# Designing a minibinder for a Fibrobacter EVE domain protein

The target is an EVE domain-containing protein from Fibrobacter.

Target sequence: MFYGIGAAYSSGTEDHASTFISKGIACIGWNSKDAPAFHEMLRQINIGDIVFLKSFSPKAGLYIKAIGLVTSSRILQPSETDNLGYAREVAWKFHATRQSNWLWLGRLQDKYDFMRGGTMYIEMNPNVQARIIAELLK

Starting binder: SEEEYEKILKIFIKLADKVVKEFAKGKPSKESFKKFLDYYYEYIDDDKFSHSTDLFIQKLSNTGGFSPLLPFDKIMLKLFDFFDQ

Predicted complex (target, then binder):
Amino acid sequence: MFYGIGAAYSSGTEDHASTFISKGIACIGWNSKDAPAFHEMLRQINIGDIVFLKSFSPKAGLYIKAIGLVTSSRILQPSETDNLGYAREVAWKFHATRQSNWLWLGRLQDKYDFMRGGTMYIEMNPNVQARIIAELLK
Amino acid sequence: SEEEYEKILKIFIKLADKVVKEFAKGKPSKESFKKFLDYYYEYIDDDKFSHSTDLFIQKLSNTGGFSPLLPFDKIMLKLFDFFDQ
Repeated sequence: MFYGIGAAYSSGTEDHASTFISKGIACIGWNSKDAPAFHEMLRQINIGDIVFLKSFSPKAGLYIKAIGLVTSSRILQPSETDNLGYAREVAWKFHATRQSNWLWLGRLQDKYDFMRGGTMYIEMNPNVQARIIAELLK
Repeated sequence: SEEEYEKILKIFIKLADKVVKEFAKGKPSKESFKKFLDYYYEYIDDDKFSHSTDLFIQKLSNTGGFSPLLPFDKIMLKLFDFFDQ
């Protein structure tokens, strides 16, 4: 499974991507009662599943800031993440701190674009999946 | 500009809320969903809109005939199956 997660909080004014990378986490800022679908998705992630940090809009396309593997079955509580929210532990294998080094996958214009705009989604496009694997194998 | 962002955000929320309300009533409309998608593709150009997108996804999951425990990919398939009918 390939899970895309946004790290931009507060309508893009707080980008926590470097914090997620340095702490070895992928985190969602929503409380469980406000976003039960995202929390169920967070629970369903298996050890060895792929997580990537993304920025997406339909006009700008898909950018990838980091790619990693989930290493634990634990769900970290907000008290364990400096109050950033609930998280999974991730071994980040690719990560870029400068925006010029983000991977740009282009404008996909497929049926999954709407869901890419949310905080968390499952990536189903095989071309995106293949690009992520290729980056991991470098 | 900030005024342009707020105008776009208001329209986006209005279109999303109409889709949610129609799903909650059990009378989903292809026209409303298509209008929402057309606006999304035309005007949403930054991930600063992700919070409002999250709210729409969660409202739809809670009220539009989707269980909050339903896997996300199943929710997507149901939306696209409805749209293609």

Every structure and outcome here is a computed prediction, not a laboratory measurement.

## Round 1: D45Q, T53S, F72Y

Problem: Binder loop residue D45 meets target S57 and K59, T53 in helix 3 lies against target G117 and G118, and F72 in helix 4 touches target M41. What is the expected effect of these mutations on binding?

Solution: They are expected to diminish it, so the starting design remains the baseline. The variant has no reliable pose, and no single mutation can be blamed.

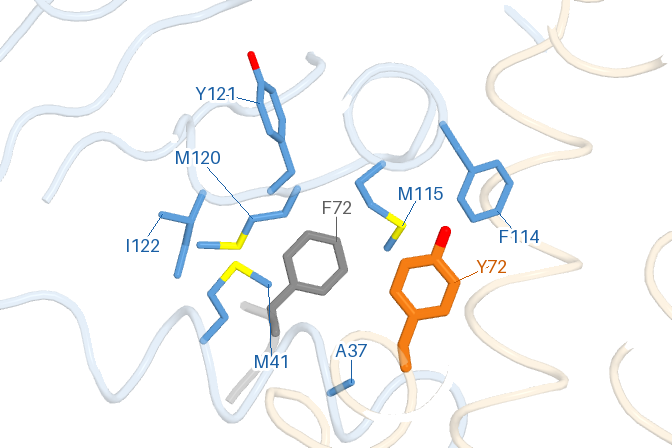
F72Y, overlaid on the earlier pose near target M41 and M115, with the old side chain gray, the new one orange and target residues blue. In every panel, a dashed line is a polar contact in that particular model; the text follows the consensus of the predictions, so the two can differ.

## Round 2: I57V, S61N, F80Y

Problem: In the binder, I57 rests on target F38, S61 grazes target A37, and F80 lies against target K111. Is this variant predicted to bind more strongly or more weakly than the baseline?

Solution: Neither, and the baseline stays. Y80 keeps the K111 contact, V57 only brushes target F114, and N61 finds no lasting partner. Gains and losses elsewhere may cancel.

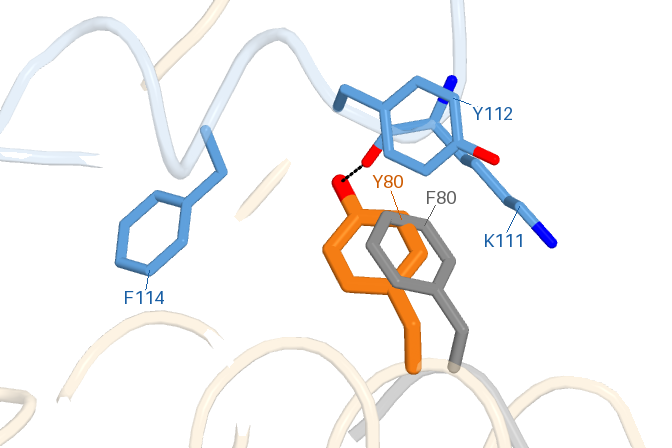
F80Y beside target K111, Y112 and F114.

## Round 3: E42R

Problem: Binder E42, in helix 2, lightly touches target K59. Is E42R predicted to be affinity-enhancing, affinity-reducing or neutral?

Solution: Strongly affinity-reducing in the prediction, so it is dropped. No dependable pose emerges. Swapping a negative charge for a positive one beside a lysine probably turns attraction into repulsion.

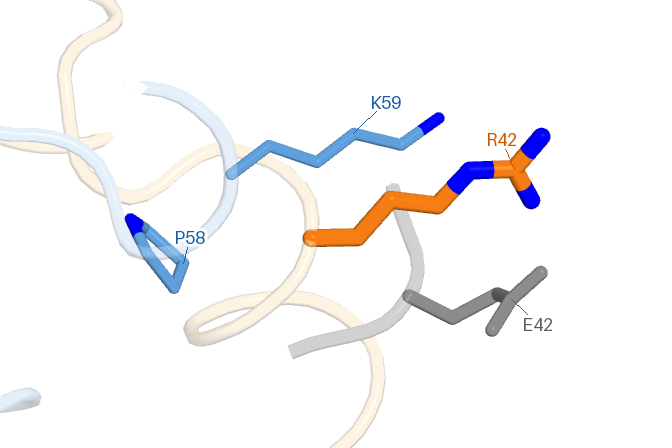
E42R, overlaid on the earlier pose near target P58 and K59.

## Round 4: Y41N, D46G, Q58M

Problem: Binder Y41 touches target P58 and D113 and hydrogen-bonds to the D110 backbone. In helix 3, D46 bonds through its backbone to target S57, while Q58 touches target A35 and bonds to the A37 backbone. Would this variant lose grip?

Solution: No, its predicted grip tightens greatly, and all three mutations enter the baseline. M58 nestles against target W30, A35 and F38, G46 pairs backbones with target F56, and N41 retains P58. Binder E42 also forms a salt bridge with target K59. Methionine plausibly suits the aromatic patch, and glycine may ease the backbone's approach, but the credit is shared.

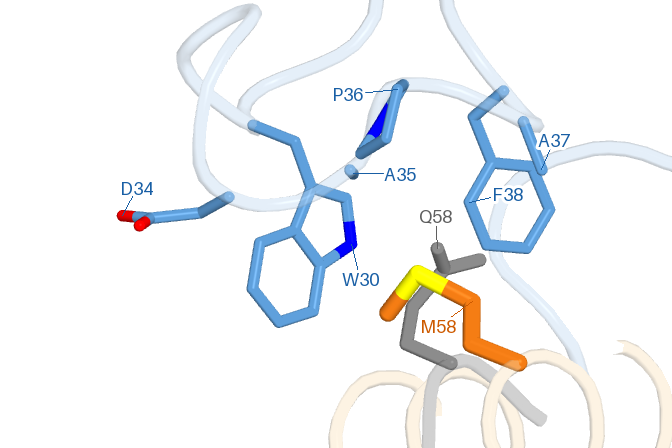
Q58M among target W30, A35 and F38.

## Round 5: K48N, M58W, D84Q

Problem: Binder K48 touches target S11, M58 sits on the W30 and F38 patch, and D84 forms a salt bridge with target K111. How are these mutations expected to affect binding?

Solution: They are expected to diminish it sharply and are discarded. W58 leaves the patch for target P36, Q84 loses the salt bridge, and N48 only skims target S11 and G12. Tryptophan may be too bulky here, though the lost charges could also matter.

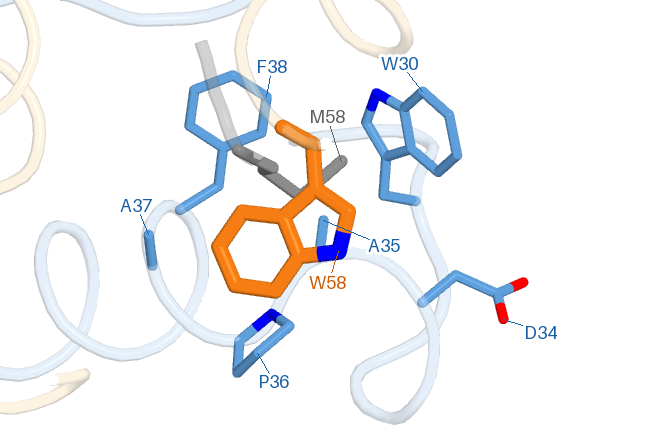
M58W near target W30, P36 and F38.

## Round 6: Y40R

Problem: Binder Y40, in helix 2, lies against target P58 and F114 and hydrogen-bonds to the F114 backbone. Is Y40R a stronger or weaker binder than the baseline?

Solution: Much weaker by prediction, so Y40 stays. R40 keeps only the packing against F114. The pose shifts, breaking binder E42's salt bridge and G46's backbone pairing. A flat aromatic ring probably fits between proline and phenylalanine better than a flexible, charged chain.

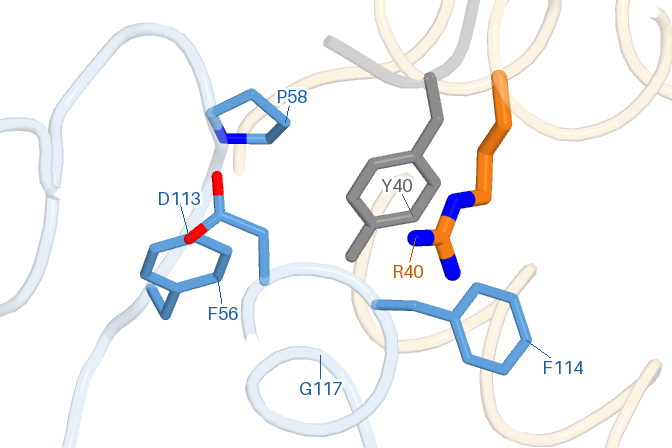
Y40R near target P58 and F114.

## Round 7: Y43K, I44A, M76L

Problem: Binder Y43 has no persistent target contact, loop residue I44 grazes target S57 and P58, and M76 in helix 4 rests on target M115. How does this variant's predicted affinity classify?

Solution: It is strongly affinity-reducing and is set aside. Without a trustworthy pose, contacts cannot show whether the cause lies at the interface or within the binder's own fold.

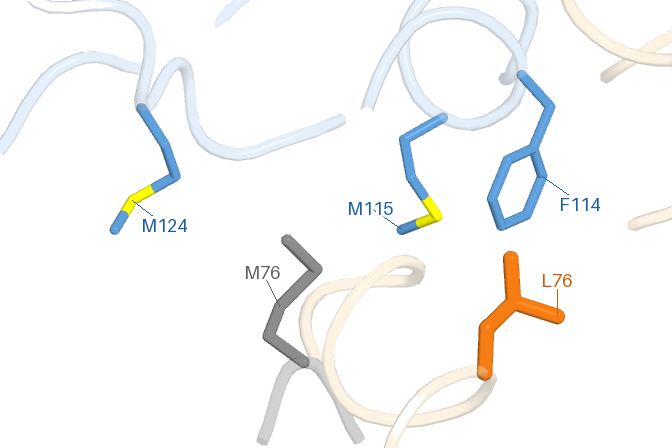
M76L, overlaid on the earlier pose near target F114 and M115.

## Round 8: E42R, D54G, P71T

Problem: Binder E42 pairs with target K59, and loop residue P71 brushes target Q44. D54, in helix 3, hydrogen-bonds to target W30 and T119 while touching F38 and G118. Would these mutations loosen the grip?

Solution: Yes, the modelled grip loosens greatly, and the baseline is kept. The pose moves, the salt bridge disappears, G54 barely reaches its neighbors, and T71 has no stable contact. Losing the aspartate's hydrogen bonds probably hurts, but E42R already fares badly alone in round 3.

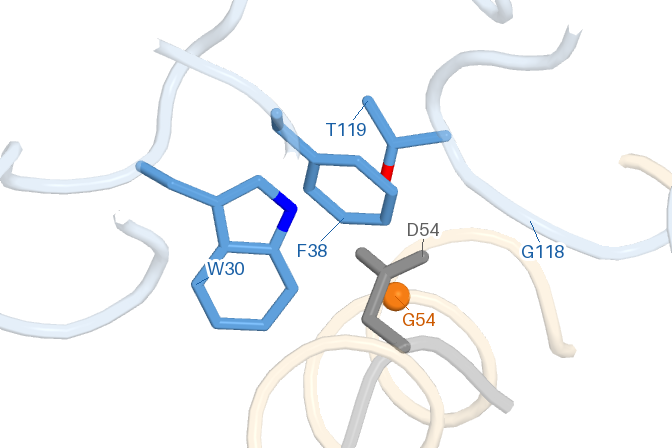
D54G near target W30, F38 and T119.

## Round 9: I44A

Problem: Binder I44, in the loop after helix 2, only grazes target S57 and P58. What effect on binding is expected from I44A alone?

Solution: It is expected to diminish binding, so I44 stays. A44 does pack against P58, but binder N41 loses that contact, and Y40 and D47 lose hydrogen bonds to the target backbone. Isoleucine may help by holding its neighbors in position.

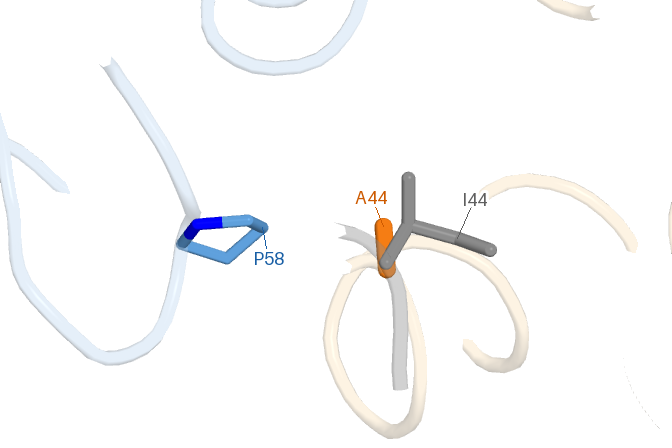
I44A beside target P58.

## Round 10: T53I

Problem: Binder T53 lies against target G117 and G118. Is T53I predicted to be stronger or weaker than the baseline?

Solution: About on par, and it is not adopted. I53 keeps both glycines and reaches target F114, while binder F33 and L37 lose touch with that ring. The site seems to accept a larger branched side chain without rewarding it.

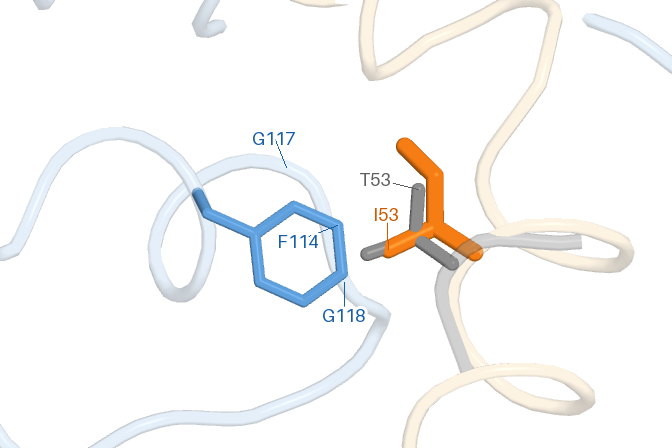
T53I against target F114, G117 and G118.

## Round 11: F72H

Problem: Binder F72, at the start of helix 4, packs against target A37, F38 and M41. Is F72H affinity-enhancing, affinity-reducing or neutral?

Solution: It is predicted to be affinity-enhancing and joins the baseline. H72 keeps only F38, while binder Y5 gains a hydrogen bond to target S11 and binder S50 meets target G118. The smaller ring may let the binder settle differently, though its own contacts do not explain the gain.

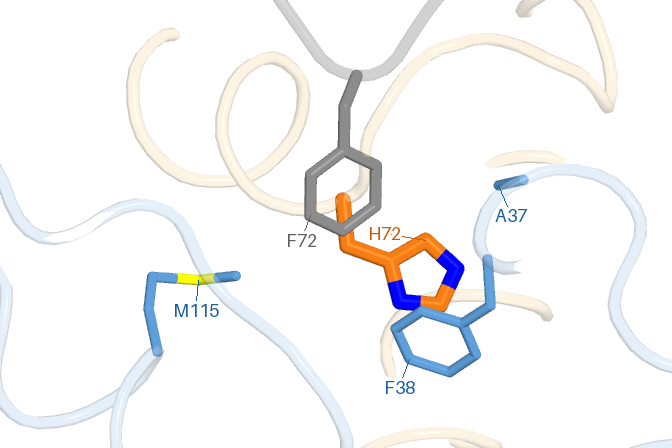
F72H near target A37, F38 and M115, with the old binder overlaid on the new pose.

## Round 12: F36L, D47L, P68L

Problem: Binder F36 rests on target F114. D47 touches target A8, hydrogen-bonds to S55 and pairs backbones with G12, while loop residue P68 pairs backbones with target A37. Would this variant lose grip?

Solution: Yes, its predicted grip loosens greatly, and it is dropped. No convincing pose is found. The leucines remove an aromatic ring, a hydrogen-bonding side chain and a loop constraint, any of which could be responsible.

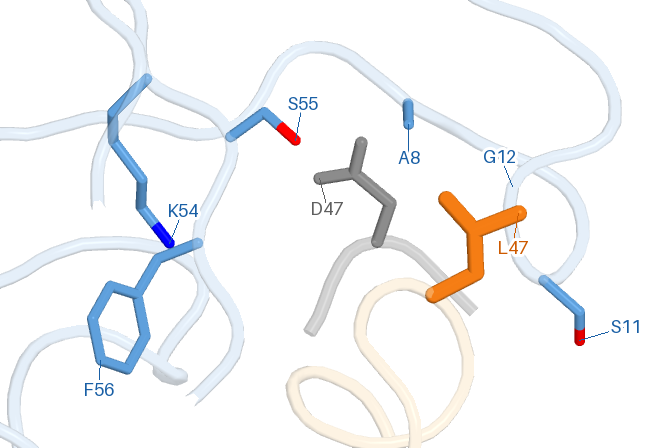
D47L near target A8, G12 and S55.

## Round 13: L69Y

Problem: Binder loop residue L69 lies against target P36 and E40. How is L69Y expected to affect binding?

Solution: No real effect is expected, and L69 stays. Y69 touches the same residues, suggesting that there is room for a ring but little to gain from it.

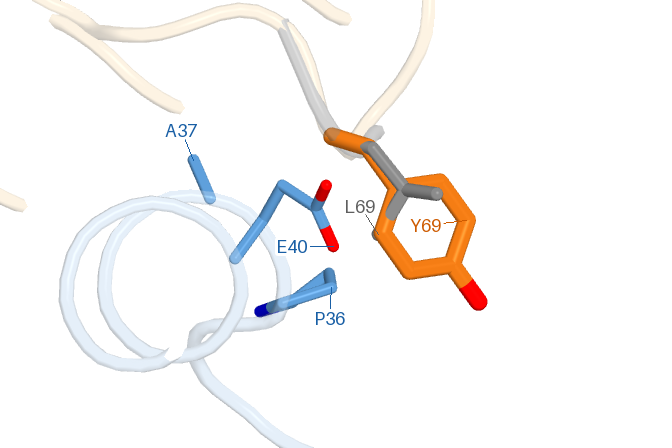
L69Y beside target P36 and E40.

## Round 14: T53S

Problem: In the current baseline, binder T53 touches target F114, G117 and G118. Is T53S a stronger or weaker binder?

Solution: Weaker in the prediction, so T53 is retained. S53 keeps F114 but loses both glycines, and binder E42's salt bridge also goes. Since isoleucine is tolerated, the branched shape probably matters more than the hydroxyl.

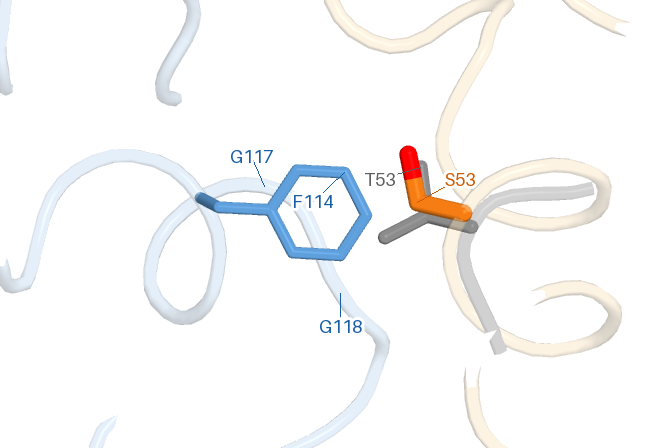
T53S near target F114, G117 and G118.

## Round 15: N41K, I57R, P68E

Problem: Binder N41 touches target P58, I57 rests on target F114, and P68 pairs backbones with target A37. How does this variant's predicted affinity classify?

Solution: It is strongly affinity-reducing and is discarded. K41 keeps P58, while R57 adds target F38 and a bond to the M120 backbone. E68 trades its pairing for target M1, and binder L69 loses its contacts. Burying arginine among aromatics or disturbing the loop could outweigh the additions.

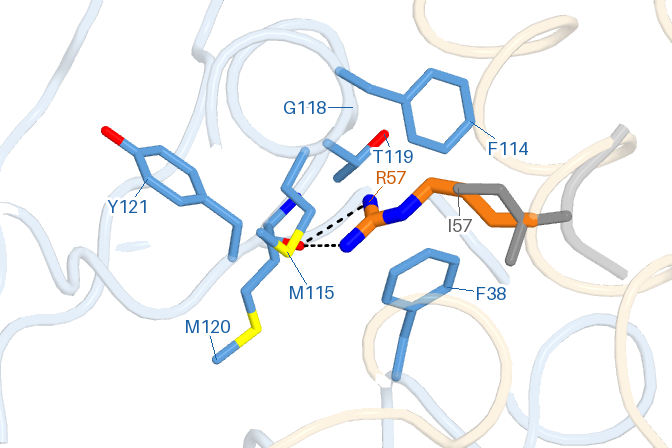
I57R among target F38, F114 and M120.

## Round 16: D45N, G46A, L70M

Problem: Binder D45 skims target F56 and S57, G46 pairs backbones with target F56, and loop residue L70 brushes target A37. Would these mutations loosen the grip?

Solution: No, the predicted grip stays about the same, as does the baseline. A46 keeps the pairing and packs against target F56 and G117, N45 settles on S57, and M70 remains marginal. Losses at target M41, F114 and I122 may offset these gains.

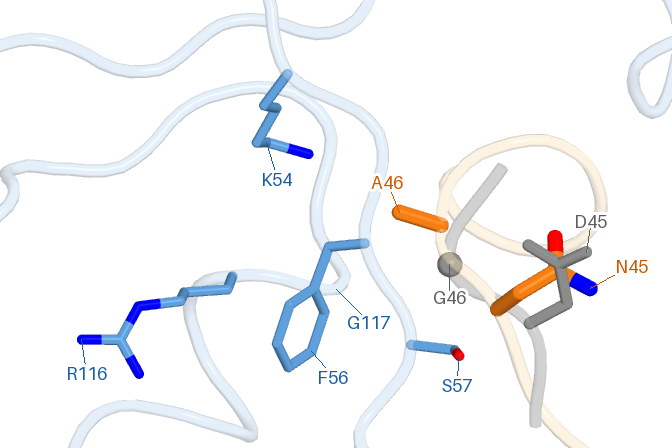
G46A and D45N near target F56, S57 and G117.

## What the predictions favor

The best design comes from round 11. It carries Y41N, D46G, Q58M and F72H, and is predicted to bind far better than the start.

Final binder: SEEEYEKILKIFIKLADKVVKEFAKGKPSKESFKKFLDYYNEYIDGDKFSHSTDLFIMKLSNTGGFSPLLPHDKIMLKLFDFFDQ

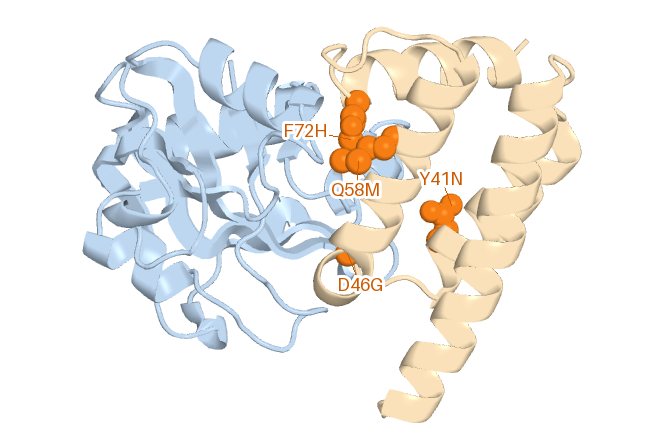
The final complex, with the target pale blue, the binder pale orange and side chains that differ from the start as orange spheres.

The predictions favor a hydrophobic surround for target F114, including binder F36, L37, Y40, F56, I57, M76 and F80. Position 40 prefers tyrosine to arginine, and position 53 wants a branched side chain against target G117 and G118. At target W30 and F38, the favored design combines D54's hydrogen bonds with M58's flexible packing, although neither is tested alone. Histidine is preferred to phenylalanine at binder position 72.

Along the target's strand and the loop after it, the favored arrangement is a small binder residue at 46 for backbone pairing, D47 bonding to target S55, an acidic residue at 42 facing target K59, and I44 as likely support. Binder position 69 accepts either leucine or tyrosine.

The clearest mutations to avoid are Y40R, E42R, I44A and T53S, each predicted to weaken binding on its own. M58W, D54G, D47L, I57R and replacements of P68 are suspect, but appear only alongside other changes.